Biochemist: How does a small protein grip a site that combines an exposed strand edge, aromatic side chains and charged lysines? The target is a bacterial pleckstrin homology domain-containing protein.

Its sequence is: MDKLGWIKDLVLSEQKMEESGMIDMNRGFDAKKILQEETIDYLQDLKSGFMEVTSAFNEMKGSTLGQIKIYGISNTIADFMLFRNGLKLIFSAKRAGEVIIRFTTVADSYIPSTQQNSQGETVGEDVLNASWGAYGQLVWKYKGHAVNLDYLVRYYMTRFIQESAR

The starting 73-residue minibinder is: SILPDLLTDRYNVYLWRVEVDDEAGITTYGAVVVDKATGKPVTETRLFRLPTEFADDDAIFEAFDRVADELLQ

Backbone model:
């Protein structure tokens, strides 16, 4: 157990602020641009965490049946989704400081296709919001409560595996 | 239409729209496997086609998923 994890987090947060600010020093400080860049970085960190756990799951499963696949979205910088057995778990940057997490199923197109807006039944939608913490660090929150990235990966991977087993 | 790319530990499979033939009613897509460590293709470009009027996001995804699996075998 790392008893100094909190100070490591503060150092990393300060380094990210310094790097972003140093890049833009001659052009002026832009808090919105920093927040946008941090949102992209956050999605990339989530994606990396999910890729690591997905690789472990697929290796331990040992079969091509029921493998988890991760897809990037070509028209986005950082959006990604997990896919297994017809279930999609989608992570997207709605705007700077806001990440949407959404389960959806592939809509059954056996029903006649008229131009409906629904693309699939949304299983649920969670919103993560960034805010500046008391020490000037960026903090990601679910309904006002700070969330840990590793815990989010575990929570959503667990739900995704259980719900996609069918 | 949104085009997915398949992401794995070593290889990515990229998808793009090559051409829309309005006269034939066919859209052509390309897929290629790229080694993440080198950034270079490790397969030839695989082409596949869908009727344009039926090439919605789900149809593109399903066809691509099959093609990507074949390329990674």
């Amino acid at each position: 157990m790392d008893k100094l994890g909190w100070i490591k987090d503060l150092v990393l947060s300060e380094q990210k602020m310094e790097e972003s600010g140093m890049i833009d020093m001659n052009r002026g400080f832009d808090a919105k641009k920093i927040l946008q860049e941090e949102t992209i970085d956050y999605l990339q960190d989530l994606k990396s965490g999910f890729m690591e756990v997905t690789s472990a799951f697929n290796e331990m499963k040992g079969s091509t049946l029921g493998q988890i696949k991760i897809y990037g979205i070509s028209n986005t910088i950082a959006d990604f989704m997990l896919f297994r057995n017809g279930l999609k778990l989608i992570f997207s940057a709605k705007r700077a400081g806001e990440v949407i997490i959404r389960f959806t199923t592939v809509a059954d197109s056996y029903i006649p296709s008229t131009q409906q807006n629904s693309q699939g039944e949304t299983v649920g939608e969670d919103v993560l919001n960034a805010s500046w913490g008391a020490y000037g660090q960026l903090v990601w929150k679910y309904k006002g409560h700070a969330v840990n990235l590793d815990y989010l990966v575990r929570y959503y991977m667990t739900r995704f595996i259980q719900e996609s087993a069918r | 239409s949104i085009l997915p790319d398949l992401l794995t530990d070593r290889y990515n499979v990229y998808l793009w729209r090559v051409e829309v033939d309005d006269e034939a009613g066919i859209t052509t897509y390309g897929a290629v496997v790229v080694d993440k460590a080198t950034g270079k293709p490790v397969t030839e470009t695989r082409l596949f086609r869908l009727p344009t009027e039926f090439a919605d996001d789900d149809a593109i995804f399903e066809a691509f998923d099959r093609v990507a699996d074949e390329l990674l075998q």

Structural biologist: The binder lays its first strand along target I70 to S74, and its helix across target Y71, M81 and F83, between target K69 and K88. Every structure and binding effect here is computed, with nothing measured. Each variant is compared with the baseline, the best design so far.

Biochemist: Does the K36M variant retain less predicted affinity than the starting design?

Structural biologist: Yes, far less. Binder K36 sits in a loop and only grazes target M51. With uncharged methionine there, the binder cannot be placed reliably, an effect that so faint a contact doesn't explain.

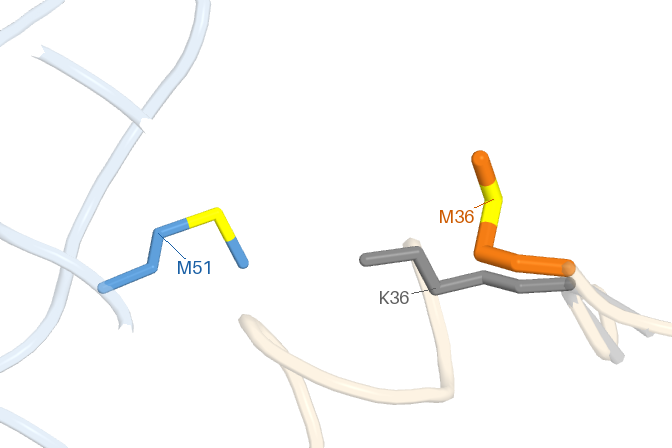
K36M overlaid on the baseline complex near target M51, with the old side chain gray, the new one orange and target residues blue. These views use one predicted model apiece and draw its polar contacts as dashes; the description keeps to bonds found in a majority of the models.

Biochemist: Is T8E a weaker or stronger partner for the target?

Structural biologist: Much weaker, by prediction. Binder T8, just past the first strand, brushes target M51, and the glutamate variant has no dependable binding arrangement. Added length or charge may be unwelcome, but the contacts leave the cause open.

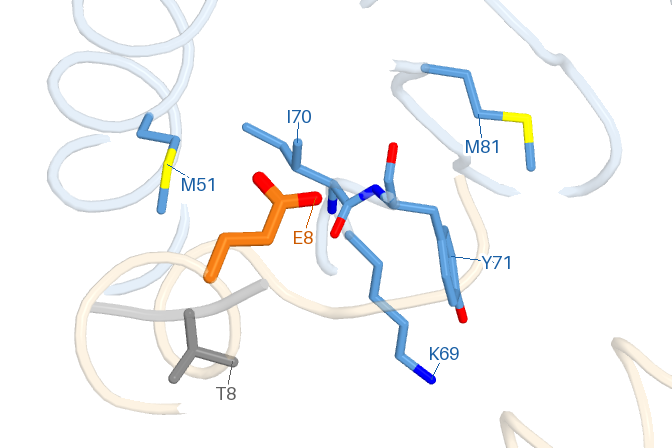
T8E overlaid on the baseline complex, with target M51, K69, I70, Y71 and M81.

Biochemist: Is P4A worth synthesizing if my goal is tighter binding?

Structural biologist: Probably not; predicted binding looks unchanged, so proline stays. In the binder's strand, P4 rests against target Y71, whereas alanine meets target I73. Binder D5 gains a hydrogen bond to the target G72 backbone, and binder L7 trades packing against target Y71 and G72 for M51. These shifts may cancel.

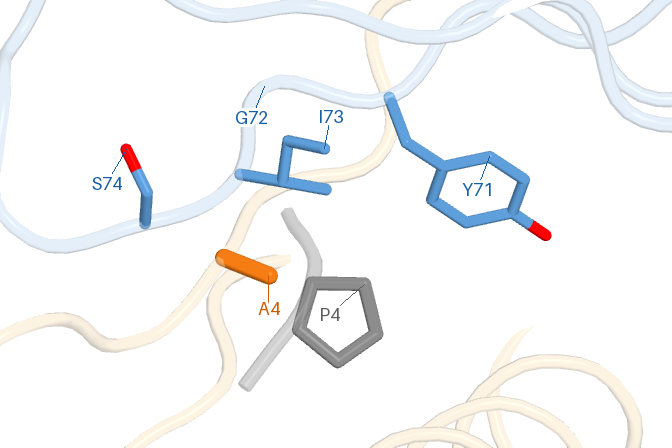
P4A beside target Y71, G72, I73 and S74.

Biochemist: Will the target be bound less tightly after L7R with D65Y?

Structural biologist: Yes, far less tightly in the prediction, which gives no trustworthy complex. Binder L7 pairs its backbone with target I70 and lies against I70 to G72. Binder D65, in the helix, forms a salt bridge with target K69 and a hydrogen bond with Y71. Either charging the nonpolar position or removing the acid could be responsible.

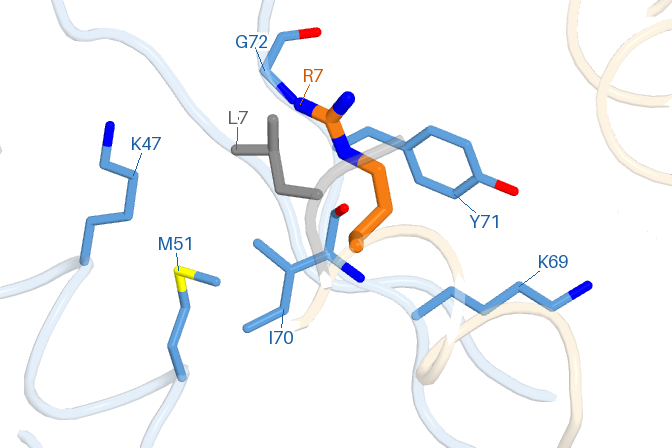
L7R overlaid on the baseline complex, with target K47, M51 and K69 to G72.

Biochemist: Does L6Y with K36E retain less predicted affinity than the baseline?

Structural biologist: Yes, much less. Binder L6 nestles against target K69 and Y71, where tyrosine may be too bulky, while K36E reverses the loop residue's charge. No convincing complex emerges, and the two effects can't be separated.

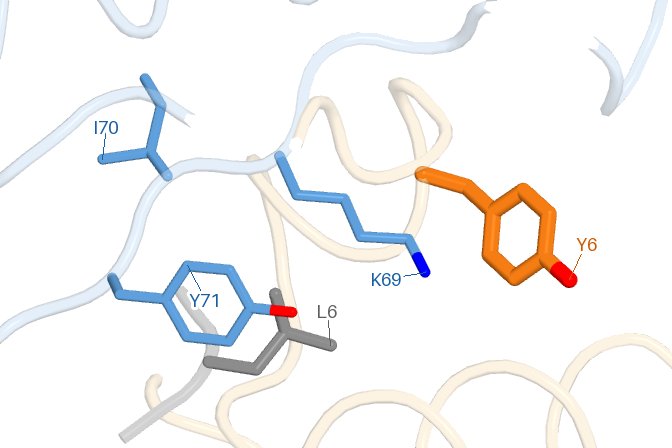
L6Y overlaid on the baseline complex, with target K69, I70 and Y71.

Biochemist: Does D65K alone make a weaker or stronger partner?

Structural biologist: Far weaker, the prediction suggests, with the binder's placement uncertain. Lysine puts a positive charge where binder D65 engages target K69 and Y71, probably turning attraction into repulsion.

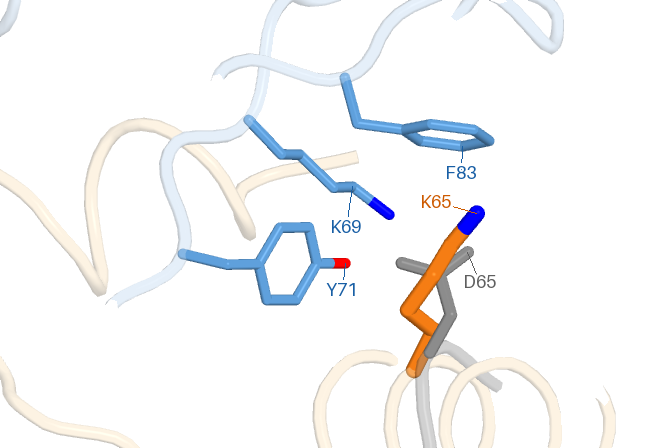
D65K overlaid on the baseline complex, with target K69, Y71 and F83.

Biochemist: Is D5T worth making for tighter binding?

Structural biologist: Yes, likely worth it: the predicted gain is large, and this becomes the baseline. Threonine keeps the binder's backbone hydrogen bond to target G72 but gives up aspartate's bond to target S74. That loss doesn't explain a gain. Plausibly, beta-branched threonine steadies the pairing because it favors strand geometry much more than aspartate does.

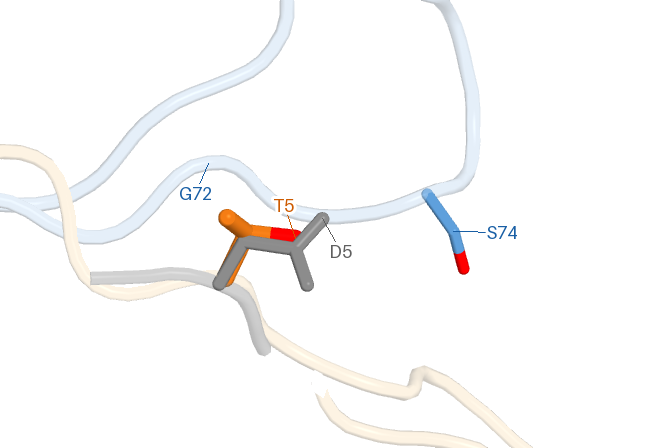
D5T beside target G72 and S74.

Biochemist: Will the target be held less tightly after I60V?

Structural biologist: No, about equally tightly, as modelled. Neither residue at this binder helix position makes lasting contact with the target, so trimming a methyl group presumably matters little. The baseline keeps isoleucine.

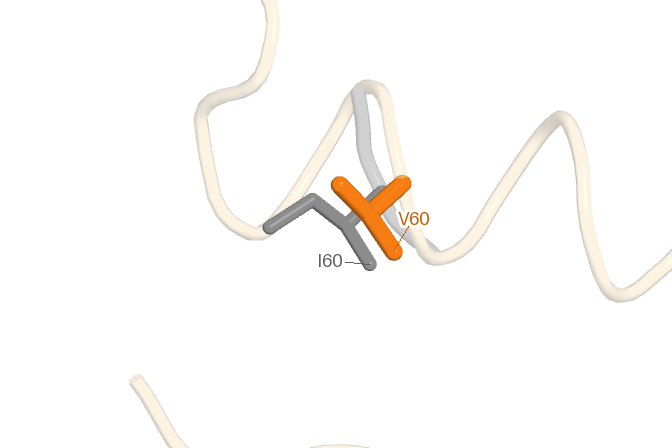
I60V, with no target residue close enough to draw.

Biochemist: Does D9N with D65Y retain less computed affinity?

Structural biologist: Yes, far less. Asparagine preserves the binder loop's hydrogen bond to target S55. Binder Y65 leans on target Y71 and F83 but loses the salt bridge to K69 and the hydrogen bond to Y71. Packing seems a poor replacement for those polar links, although D9N may contribute.

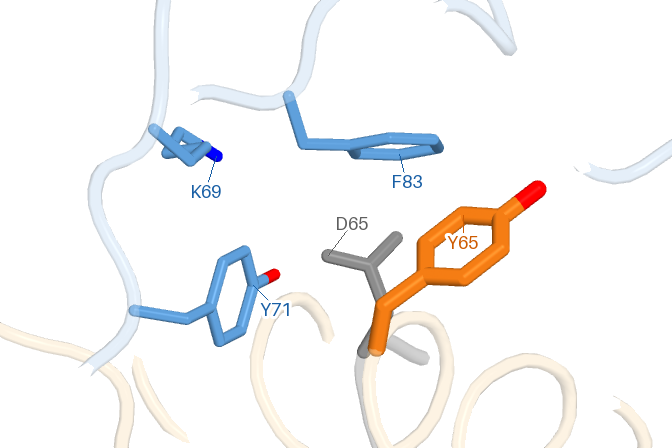
D65Y beside target K69, Y71 and F83.

Biochemist: Is D58E with D69E a weaker or stronger partner?

Structural biologist: Weaker, it appears from the prediction. Both helix salt bridges survive, binder E58 to target K88 and binder E69 to target K69, so the contacts offer no clear cause. Longer, more flexible acids may cost more to hold in place.

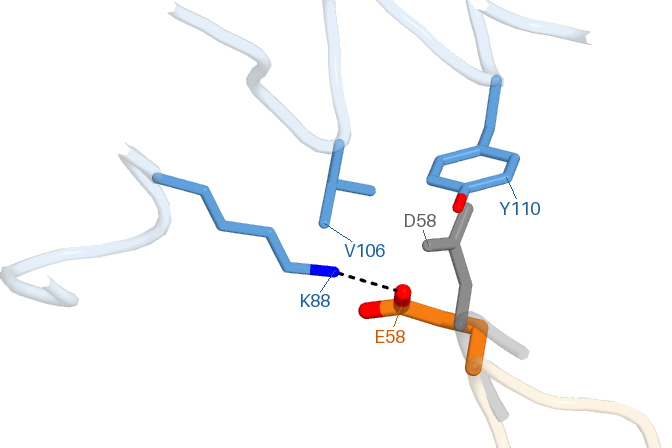
D58E beside target K88, V106 and Y110.

Biochemist: Would L6Q be worth synthesizing?

Structural biologist: No, it is expected to bind far worse. Polar glutamine replaces the binder leucine lying against target K69 and Y71, and no reliable arrangement is found. Together with the variant containing L6Y, this suggests a preference for a moderately sized nonpolar side chain.

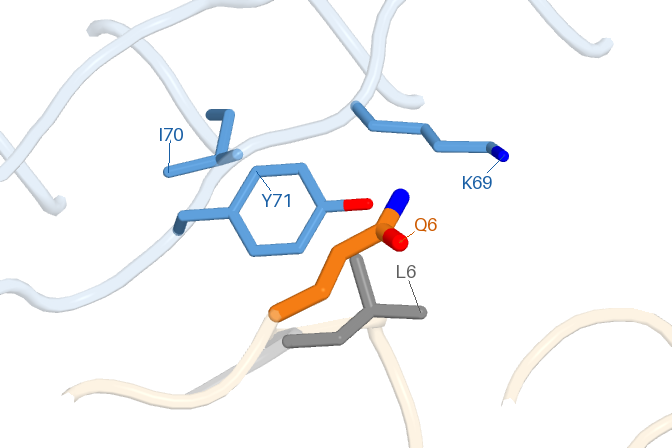
L6Q overlaid on the baseline complex, with target K69, I70 and Y71.

Biochemist: Will the target be bound less tightly after P4M?

Structural biologist: No, more tightly by prediction, so P4M joins D5T in the baseline. Methionine, like proline, contacts target Y71, while binder L7 stops packing against that ring. Since alanine makes little difference, simply removing proline seems insufficient; methionine's longer, flexible side chain may fit the ring better.

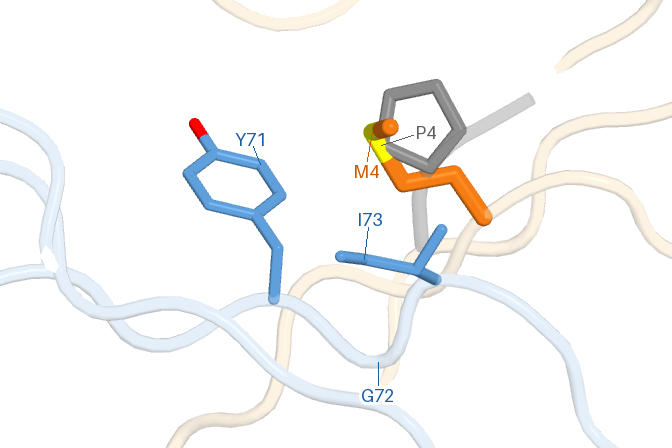
P4M beside target Y71, G72 and I73.

Biochemist: Does F61I retain less predicted affinity than this baseline?

Structural biologist: Yes, far less. From the helix, binder F61 spans target Y71, M81, F83 and K88. Isoleucine reaches only M81 and F83, suggesting that this patch needs the ring's breadth as well as its hydrophobicity.

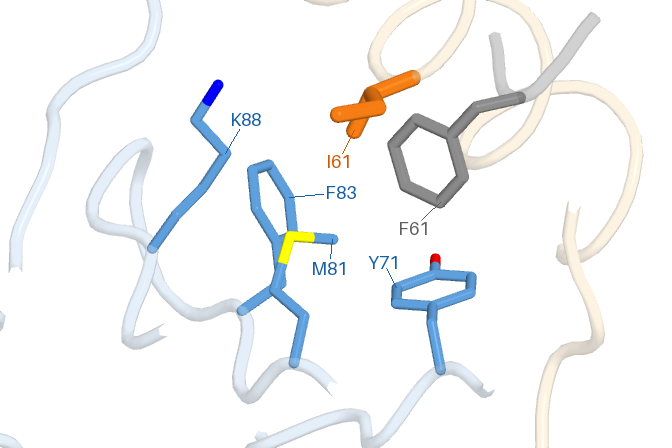
F61I beside target Y71, M81, F83 and K88.

Biochemist: Is L3F with F61Y a weaker or stronger partner?

Structural biologist: Much weaker, as computed, with no credible placement. In the baseline, binder L3 only skims target G72 to S74. Phenylalanine could crowd that strand, or tyrosine could bury an unpaired hydroxyl in the patch under binder F61. Neither substitution is tested alone.

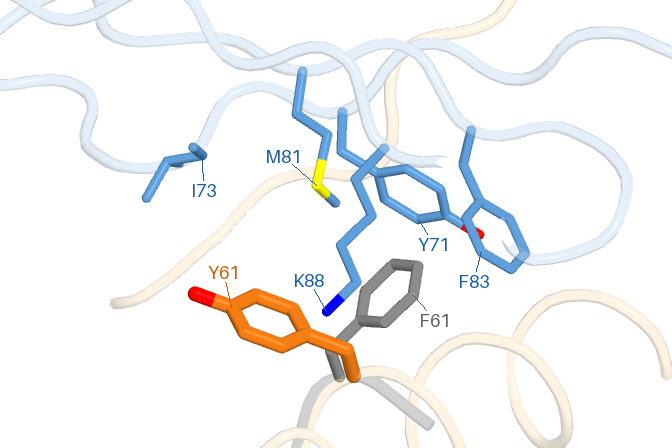
F61Y overlaid on the baseline complex, with target Y71, I73, M81, F83 and K88.

Biochemist: Is F64I worth making if I want a tighter complex?

Structural biologist: No, predicted binding is far worse. Binder F64 extends from the helix to target Y71, whereas isoleucine makes no persistent target contact. It is probably too short to cover the ring.

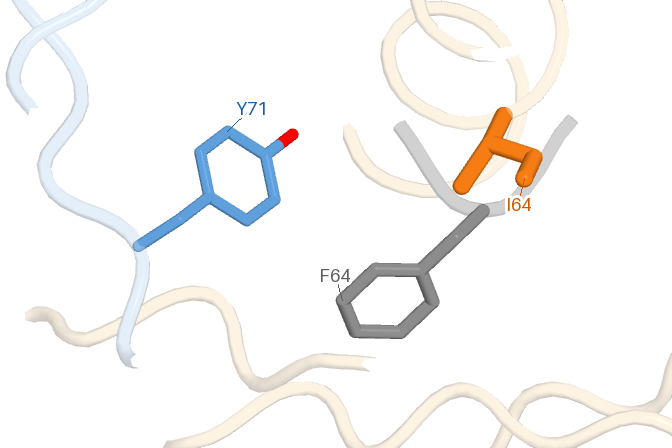
F64I beside target Y71.

Biochemist: Will the target be held less tightly after D58Q with D69Y?

Structural biologist: Yes, less tightly in the prediction. Binder Q58 exchanges the salt bridge to target K88 for a hydrogen bond and touches target V106. Binder Y69 loses the bridge to target K69 and finds no stable replacement. Lost charge pairing is a likely cause, though each position's share is unknown.

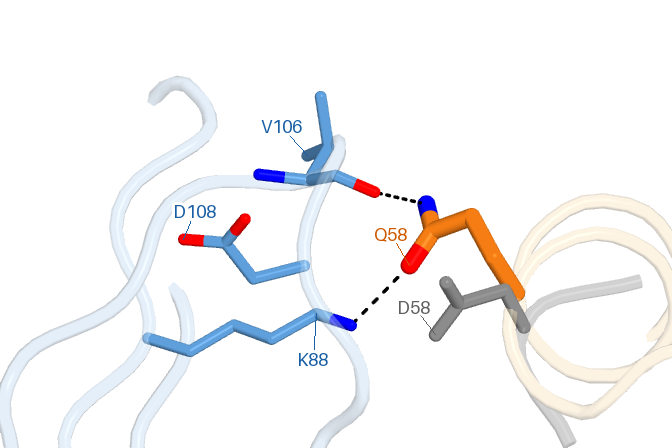
D58Q beside target K88, V106 and D108.

Biochemist: Does D56T with E62M retain less predicted affinity?

Structural biologist: No, it holds more, and both substitutions enter the baseline. Neither original acid touches the target consistently. Now binder T56, in a loop, meets target S113, and binder M62, in the helix, settles against target F83 and V106. Binder E53 also gains packing with target P112 and backbone hydrogen bonding with S113, while binder F61 loses contact with target K88. Wider nonpolar coverage and loop pairing may both help, but neither substitution can be credited alone.

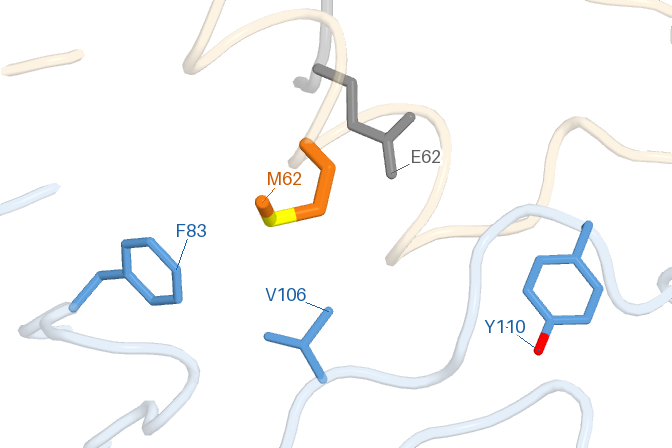
E62M beside target F83, V106 and Y110.

Biochemist: Which design ranks best overall?

Structural biologist: The one carrying P4M, D5T, D56T and E62M. It is predicted to bind far better than the start, with a confidently modelled interface.

Its sequence is: SILMTLLTDRYNVYLWRVEVDDEAGITTYGAVVVDKATGKPVTETRLFRLPTEFATDDAIFMAFDRVADELLQ

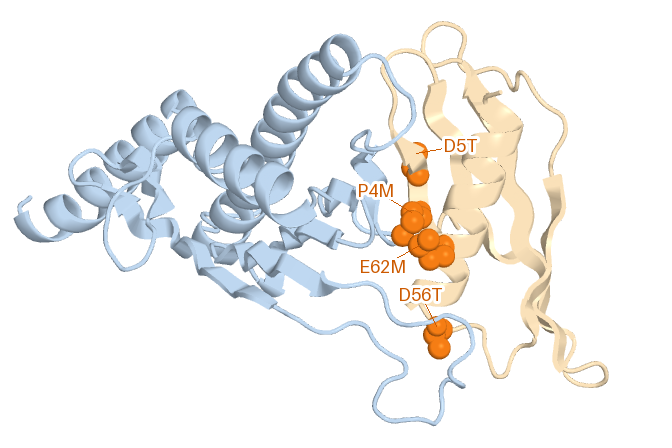
The whole final complex, target pale blue and binder pale orange, with side chains that differ from the start as orange spheres.

Biochemist: So what does this target want from a binder?

Structural biologist: The predictions favor a strand whose backbone pairs with target I70, G72 and S74, with threonine at binder position 5 amid nonpolar M4, L6 and L7. On the binder helix, they favor phenylalanines at 61 and 64 against target Y71, and aspartates facing the lysines: binder D58 to target K88, and binder D65 and D69 to target K69. Binder T56 and M62, favored as a pair, extend contact toward target V106 and S113.

They argue against glutamine at binder position 6, isoleucine at 61 or 64, and giving up the acid at 65. Lengthening or neutralizing the acids at 58 and 69 together is also disfavored. So are K36M and T8E, which show that a binder residue with little target contact is not necessarily free to change.